The target is bacterial ribosome-binding factor A.

Target sequence: MSRRVQRLNHLFREELADIIRTELSDPRIGEIMSITRVDVSADLENADAYVSVLGDAEEKASTVAALTHAAPFLRRHLLDRIRIRRVPHLHFHLDETIEEAARVLELMRQVSRETKDS

Starting minibinder sequence: NEPKVPASELDRAAARVAPEVRGLADRYKAQGLTSDQVQRHLEYFFAVLLKMIKDEGLDYTDADAIRFLERLRERVKDVPELRGAINKAIASLQ

Folding the sequences together gives this model.
Amino acid sequence: MSRRVQRLNHLFREELADIIRTELSDPRIGEIMSITRVDVSADLENADAYVSVLGDAEEKASTVAALTHAAPFLRRHLLDRIRIRRVPHLHFHLDETIEEAARVLELMRQVSRETKDS
Amino acid sequence: NEPKVPASELDRAAARVAPEVRGLADRYKAQGLTSDQVQRHLEYFFAVLLKMIKDEGLDYTDADAIRFLERLRERVKDVPELRGAINKAIASLQ
């Protein structure tokens, strides 16, 4: 990944998080959410934004749906904040990494307990 | 600094974890992510897992974690994104 794309990823993540916090009042967005990562395509046409949501599956799905619905609004605000020729179209994805890692850790703990019991 | 975890425990842990991380890779691909994006997701996943191992109560030394990751890598070596992410995780411990 080029240094320019890495800088854009970081910039978009920071600005997008701030726009969501300050400009978006949608009750479908979960109480606690964060943008954990943004991946901008090399041609700058698209960006994938990854969202961590504290909540159950329904709250997670409604948050992603709300952000997806708001994508043109969020893109317009990004255009106002970022002085680049083209702002990518936004695609939102759920990021469940903490939950996934916790589940894997619990599997490893179970193996450890089984070994000690043998 | 010596490894503390029996080899049999590491083998069984790798066996239990391998299908889970395969499932993660499959789900990321189903979301339409490119191979590079899948690998970056998996790199982050392993970074989080290693931090939890250190903070939350497996008595793995760094040597134990490396030995676990080497065994896991063998079980998923056919998946390039997992191989790449595991290689990066091992490098972070060295």

All structures and binding outcomes here are computed, not measured.

## Mutant 1: Val48Lys, Leu58Met

Binder Val48, on helix 2, rests against target Thr97 and Ala101, while Leu58, in the following loop, meets target Leu105, Met108 and Arg109. The mutant ties in silico with the starting sequence, which remains the working design. Met58 keeps leucine's partners, as suits another hydrophobic side chain, whereas Lys48 only grazes target Ala101.

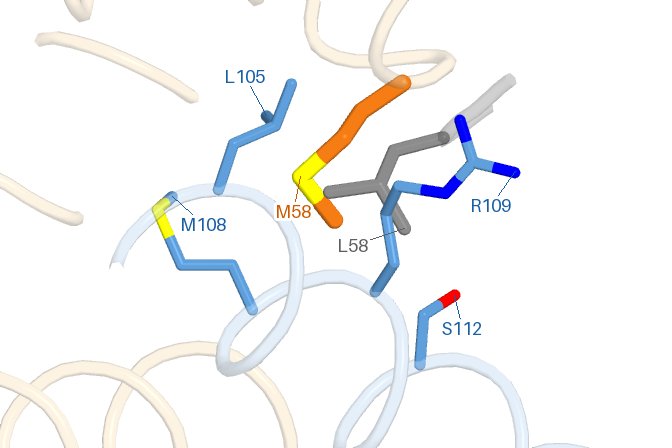
Leu58Met, with the old side chain in gray, the new one in orange, and target Leu105, Met108, Arg109 and Ser112 in blue. Each close-up shows one of several predicted models, with close polar atoms joined by dashes; the description keeps to bonds found in a majority of the models.

## Mutant 2: Tyr28Ser, Glu56Leu

On binder helix 1, Tyr28 hydrogen-bonds to target Glu100. On helix 2, Glu56 touches target Leu105 and forms a salt bridge and backbone hydrogen bond with Arg109. Predicted binding is about the same, and neither edit is kept. Ser28 has no stable partner, and Leu56 keeps all but the salt bridge, suggesting that both lost polar links are dispensable here.

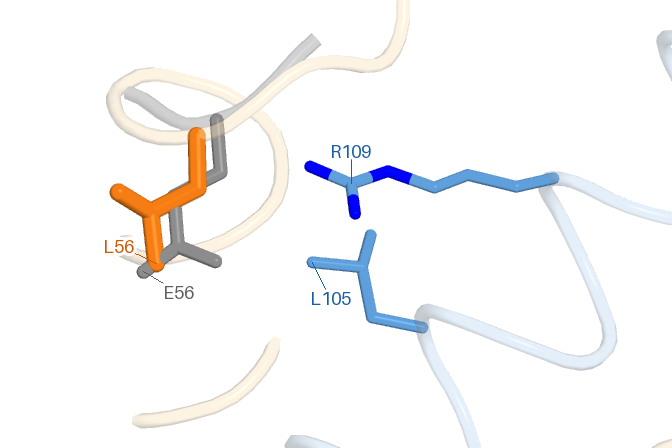
Glu56Leu beside target Leu105 and Arg109.

## Mutant 3: Leu24Tyr, His41Gln

Binder Leu24 (helix 1) lies against target Glu100; His41 (helix 2) hydrogen-bonds to target Arg37 and touches Tyr50. This mutant outperforms the working design in silico and replaces it.

Tyr24 still meets target Glu100, now also hydrogen-bonding to its backbone, and reaches Val104. Gln41 hydrogen-bonds to target Arg37, Asp95 and Thr97. Tyrosine's longer reach or glutamine's flexible amide could account for the gain, but their effects cannot be separated.

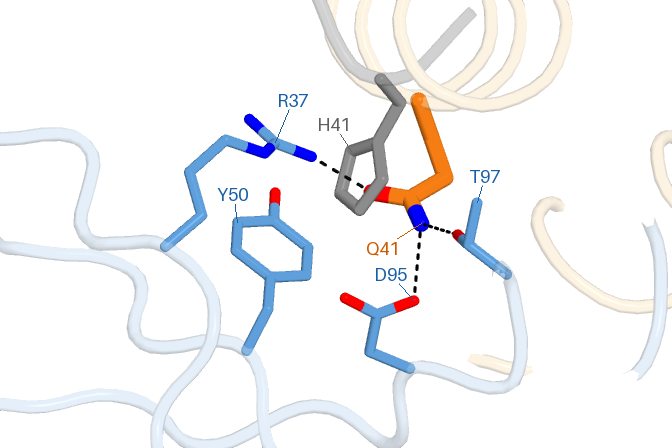
His41Gln among target Arg37, Tyr50, Asp95 and Thr97.

## Mutant 4: Phe45Tyr, Leu49Arg

Both positions face the target helix from binder helix 2. Phe45 covers target Glu100, Ala101 and Val104, and Leu49 covers target Val104, Leu105 and Met108. The result is a far poorer predicted binder and is discarded. No reliable bound arrangement emerges, so the new contacts are unknown. Burying a hydroxyl and a charge against this largely nonpolar surface is probably costly, though neither edit can be blamed alone.

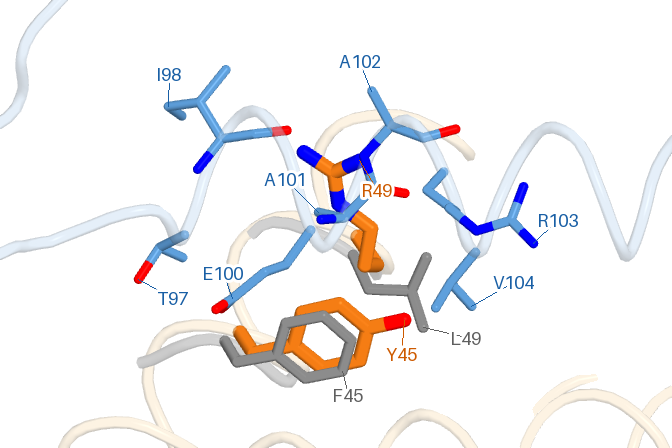
Phe45Tyr and Leu49Arg laid onto the working design's pose, near target Thr97, Glu100, Ala101 and Val104.

## Mutant 5: Ala47Thr, Ser92Arg

Neither Ala47 on binder helix 2 nor Ser92 on helix 4 has a lasting contact with the target. The mutant scores level in silico and is set aside. Thr47 and Arg92 also stay clear of the target, which likely explains the indifference.

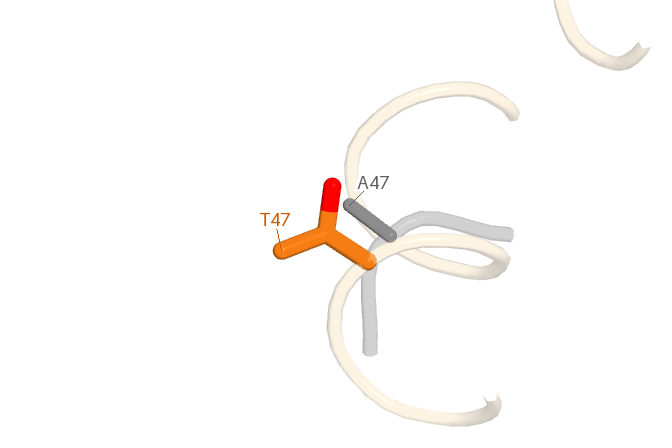
Ala47Thr, with no target residue near enough to draw.

## Mutant 6: Ala13Ser

Ala13, on binder helix 1, just brushes target Val111. Predicted binding holds steady, and alanine stays. Ser13 lightly touches target Met108 and Val111, while binder Glu9 loses a hydrogen bond to target Thr115. The new hydroxyl finds no bonding partner on the target and so seems to offer little.

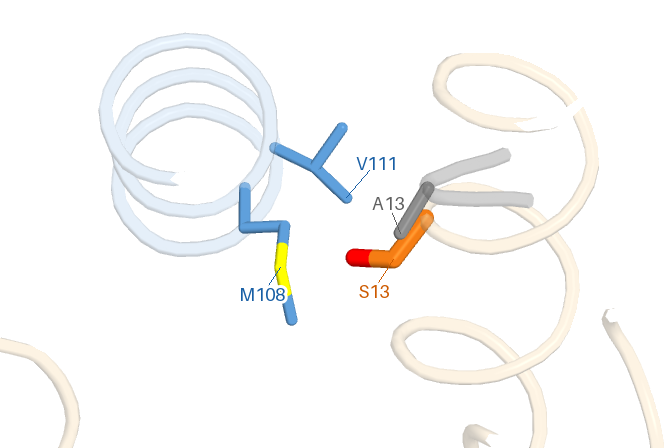
Ala13Ser near target Met108 and Val111.

## Mutant 7: Arg16Lys

Binder Arg16, on helix 1, leans on target Val111 and forms a salt bridge with Glu114. The mutant matches the working design in silico and is not adopted. Lys16 keeps the valine contact without the bridge, suggesting that this charge pair near the end of the target helix adds little.

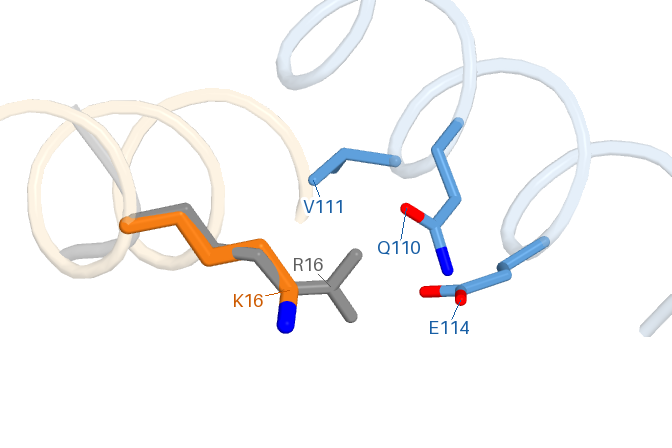
Arg16Lys alongside target Gln110, Val111 and Glu114.

## Mutant 8: Val17Met, Leu58Phe

Val17 on binder helix 1 touches target Val104, and loop residue Leu58 meets target Leu105, Met108 and Arg109. The pair makes neither a better nor a poorer predicted binder and is dropped. Both larger side chains keep the same partners, while hydrogen bonds from binder Glu9 and Glu56 disappear. Extra hydrophobic bulk appears tolerated but unrewarded.

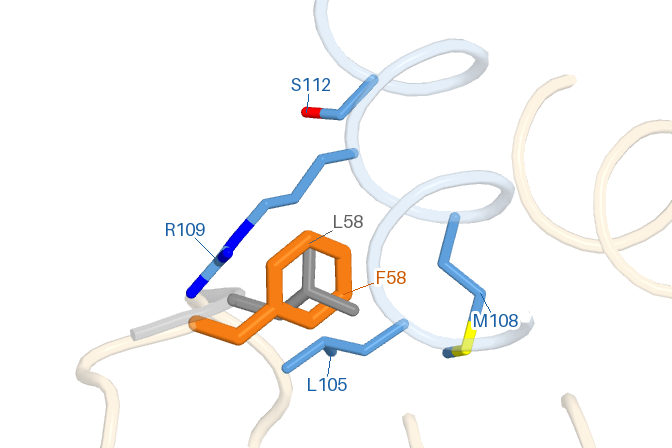
Leu58Phe against target Leu105, Met108, Arg109 and Ser112.

## Mutant 9: Tyr44Asp

Tyr44, on binder helix 2, sits against target Thr97. The edit yields a better predicted binder, which becomes the working design.

Asp44 forms a salt bridge with target Arg37, while binder Gln41 gives up its hydrogen bonds to target Asp95 and Thr97. The gain belongs to this single edit, but its cause is less certain: a negative charge suits the arginine, yet removing a bulky ring may matter as much or more.

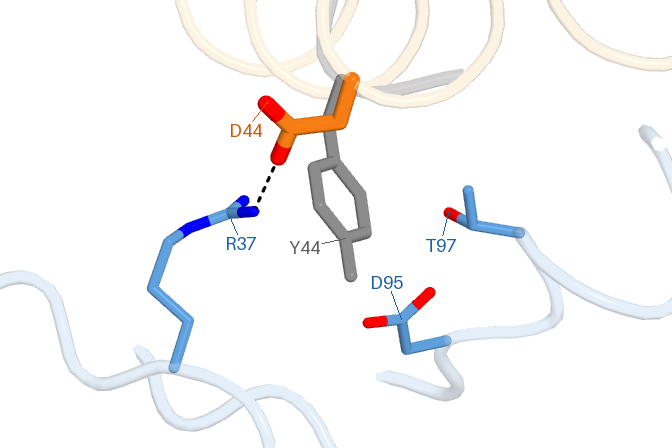
Tyr44Asp with target Arg37, Asp95 and Thr97.

## Mutant 10: Asp44Thr, Met52Leu

On binder helix 2, Asp44 pairs with target Arg37, and Met52 touches target Ala101, Ala102 and Leu105. Little changes in predicted binding, so the working design stands. Thr44 trades the salt bridge for contact with target Thr97, and Leu52 reaches only target Ala101. Position 44 may therefore need compactness more than charge, although the second edit clouds the comparison.

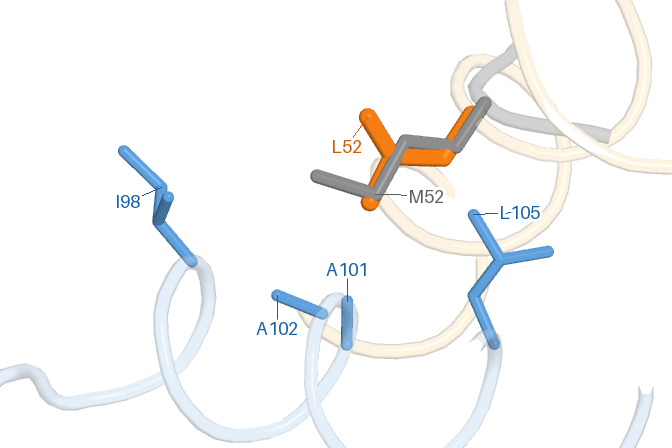
Met52Leu facing target Ile98, Ala101, Ala102 and Leu105.

## Mutant 11: Gln41Tyr

Gln41 on binder helix 2 now hydrogen-bonds to target Arg37 and touches Tyr50. The mutant underperforms in silico, and glutamine stays. Tyr41 instead lies against target Asp95 and Thr97, hydrogen-bonding to Glu100 and to the backbone of Glu96 and Thr97. These contacts do not explain the decline; possibly the long, rigid side chain fits poorly where the target's strands meet its helix.

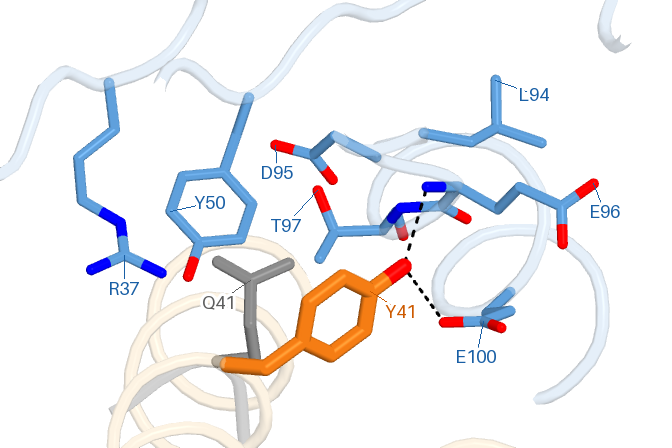
Gln41Tyr amid target Arg37, Tyr50, Asp95, Glu96, Thr97 and Glu100.

## Mutant 12: Leu58Met

The binder's loop residue Leu58, which nestles against target Leu105, Met108 and Arg109, now changes alone. The outcome is a tie in silico, and leucine is retained. Met58 has the same partners. Together with the phenylalanine variant, this suggests a site that accepts several hydrophobic shapes.

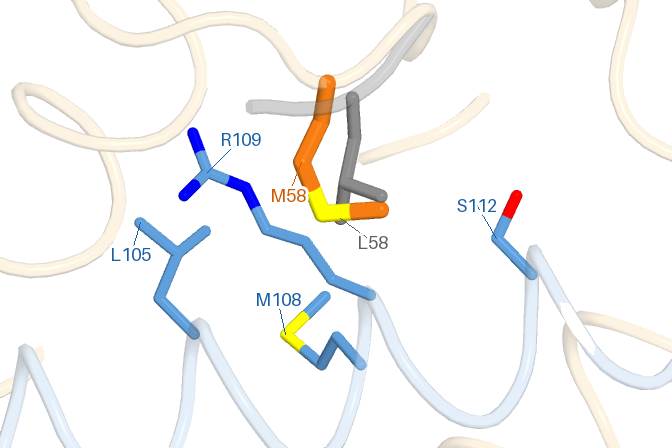
Leu58Met next to target Leu105, Met108, Arg109 and Ser112.

## Mutant 13: Arg27Asn, Arg40Trp

Binder Arg27 (helix 1) forms salt bridges with target Glu96 and Glu100. Binder Arg40 (helix 2) pairs with target Asp39 while lying against the like-charged Arg37. Replacing both gives a poorer predicted binder, so the arginines remain.

Asn27 makes no lasting contact, and Trp40 touches target Arg37 and Asp39 without a salt bridge. Losing positive charge opposite these acidic residues is the likely cost, though each edit's share is unknown.

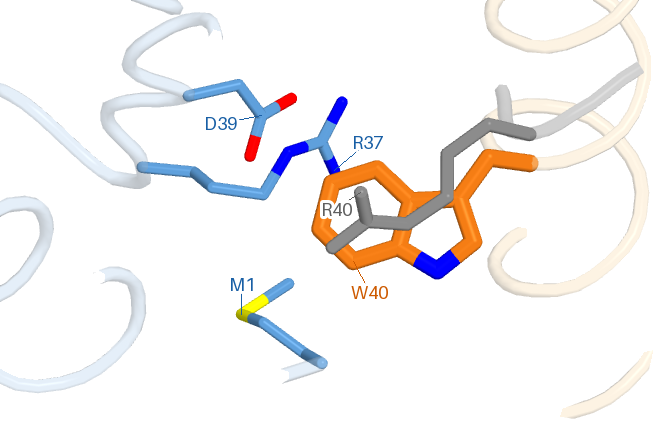
Arg40Trp near target Met1, Arg37 and Asp39.

## Mutant 14: Tyr24Ile, Phe45Ile

Binder Tyr24 (helix 1) and Phe45 (helix 2) both cover target Glu100 and Val104. The tyrosine also bonds to the Glu100 backbone, and the phenylalanine touches target Ala101. In silico, the mutant underperforms and is discarded.

Ile24 touches only target Glu100, without the hydrogen bond, and Ile45 meets target Thr97, Glu100 and Ala101. Binder Arg27 also loses its bridge to target Glu96. Neither isoleucine reaches target Val104, so the shorter, branched side chains probably fill this space less well than the rings.

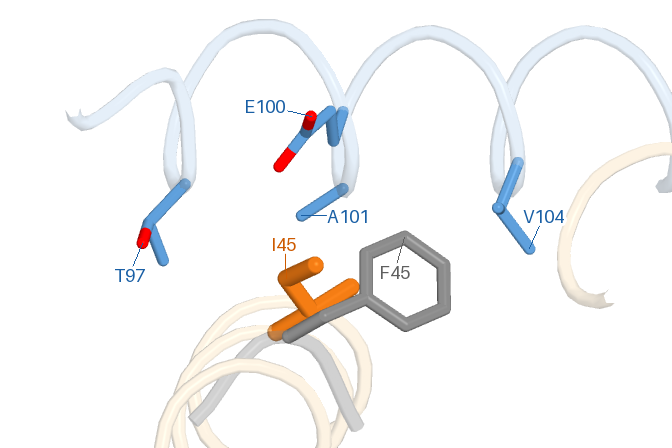
Phe45Ile over target Thr97, Glu100, Ala101 and Val104.

## Mutant 15: Pro6Leu

Pro6, in the binder's opening loop, skims target Thr115. Predicted binding is essentially unchanged, and the edit is not kept. Leu6 is just as peripheral, which probably explains the tie. Elsewhere, binder Glu56 regains contact with target Leu105 and its salt bridge to Arg109, without evident benefit.

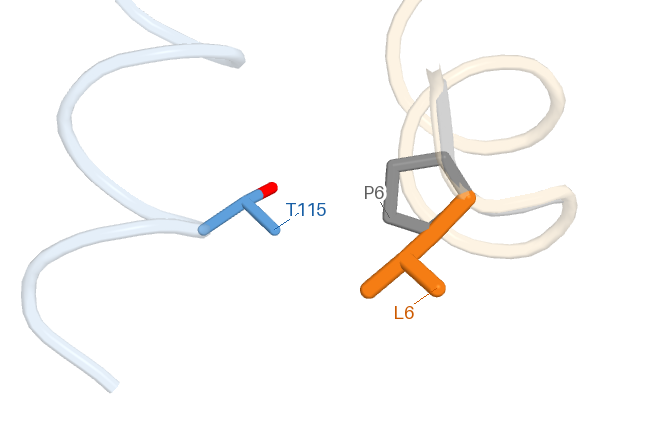
Pro6Leu beside target Thr115.

## Mutant 16: Ile53Trp

Ile53 on binder helix 2 contacts target Met108. The mutant draws even in silico, leaving the working design as it is. Trp53 meets the same methionine while binder Leu49 loses touch with it, so the larger ring may simply redistribute the packing.

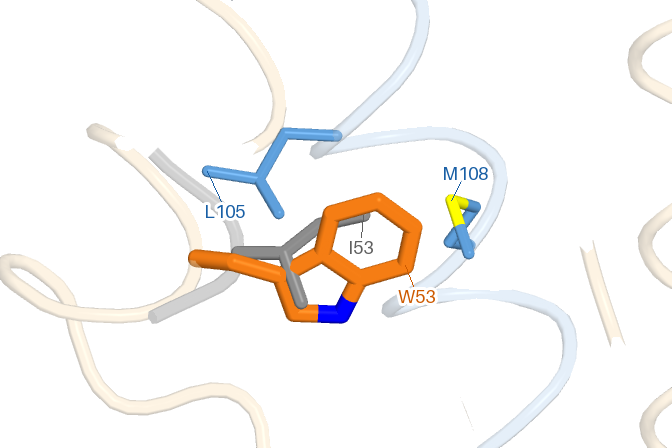
Ile53Trp with target Leu105 and Met108.

## Mutant 17: Glu20Asp, Gln41Met

Binder Glu20 (helix 1) forms a salt bridge with target Arg103 and touches Leu107; Gln41 (helix 2) bonds to target Arg37 and touches Tyr50. This is a comparable predicted binder, and neither edit carries forward.

Asp20 keeps the bridge, and binder Val17 picks up target Leu107. Met41 rests on target Tyr50 and Asp95 with no bond to Arg37. Since tyrosine also loses that bond but fares worse, flexibility may matter more than hydrogen bonding at position 41.

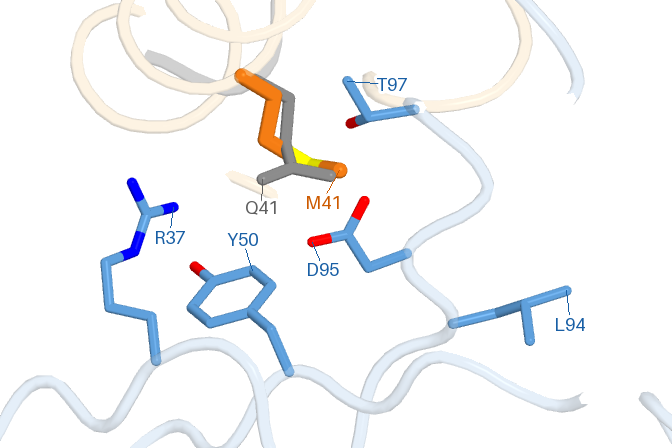
Gln41Met among target Arg37, Tyr50, Leu94, Asp95 and Thr97.

## Mutant 18: Lys29Arg, Val48Lys

Lys29 on binder helix 1 has no stable target partner, and Val48 on helix 2 touches target Thr97, Ile98 and Ala101. The mutant outperforms the working design in silico, and both edits are kept.

Arg29 remains off the interface. Lys48 lies along target Thr97 and Ile98 and hydrogen-bonds to Thr97, which binder Phe45 now also touches. Lysine's nonpolar stem and polar tip offer a plausible explanation, but the edit is not isolated. It also appears in mutant 1 without a gain, so the accompanying edit or changed neighbors such as binder Asp44 may matter.

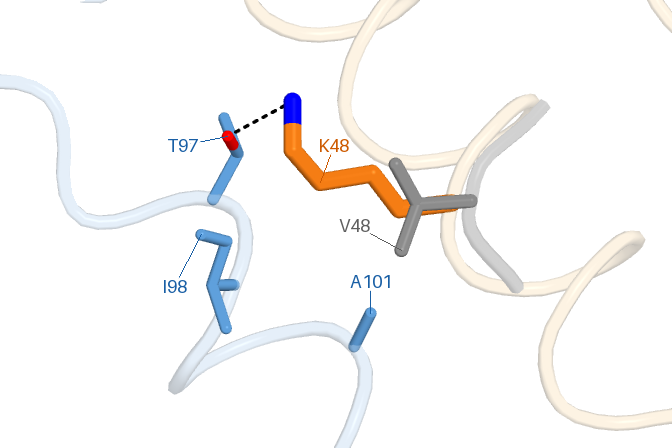
Val48Lys against target Thr97, Ile98 and Ala101.

## The resulting design

Mutant 18 is the best overall and a far better predicted binder than the start, with a confidently modelled interface. It carries Leu24Tyr, Lys29Arg, His41Gln, Tyr44Asp and Val48Lys.

Final sequence: NEPKVPASELDRAAARVAPEVRGYADRYRAQGLTSDQVQRQLEDFFAKLLKMIKDEGLDYTDADAIRFLERLRERVKDVPELRGAINKAIASLQ

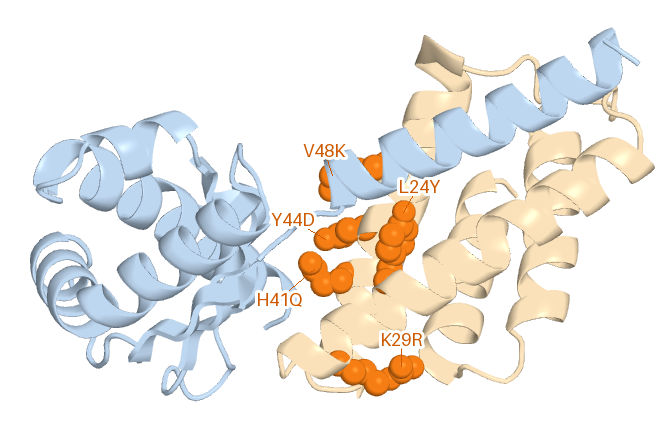
The final complex, with the target in pale blue, the binder in pale orange and side chains that differ from the start as orange spheres.

## What the target wants

The predictions favor hydrophobic cover along the target helix from Ala101 to Met108, supplied by binder Phe45, Leu49, Met52, Ile53 and Leu58, with Tyr24 adding a ring and a backbone hydrogen bond. Positions 17, 52, 53 and 58 accept other hydrophobic side chains without gain, and the peripheral edits at 6, 13 and 16 make little difference.

Near the start of that helix and the adjoining strands, the predictions favor complementary polar groups: binder Arg27 opposite target Glu96 and Glu100, and binder Arg40 opposite target Asp39. They also favor flexible glutamine or methionine at 41, compact aspartate or threonine at 44, and possibly lysine at 48.

The changes to avoid are tyrosine at 41 and, each judged only as a pair, removing the arginines at 27 and 40, replacing the rings at 24 and 45 with isoleucine, and above all adding polarity and charge at 45 and 49.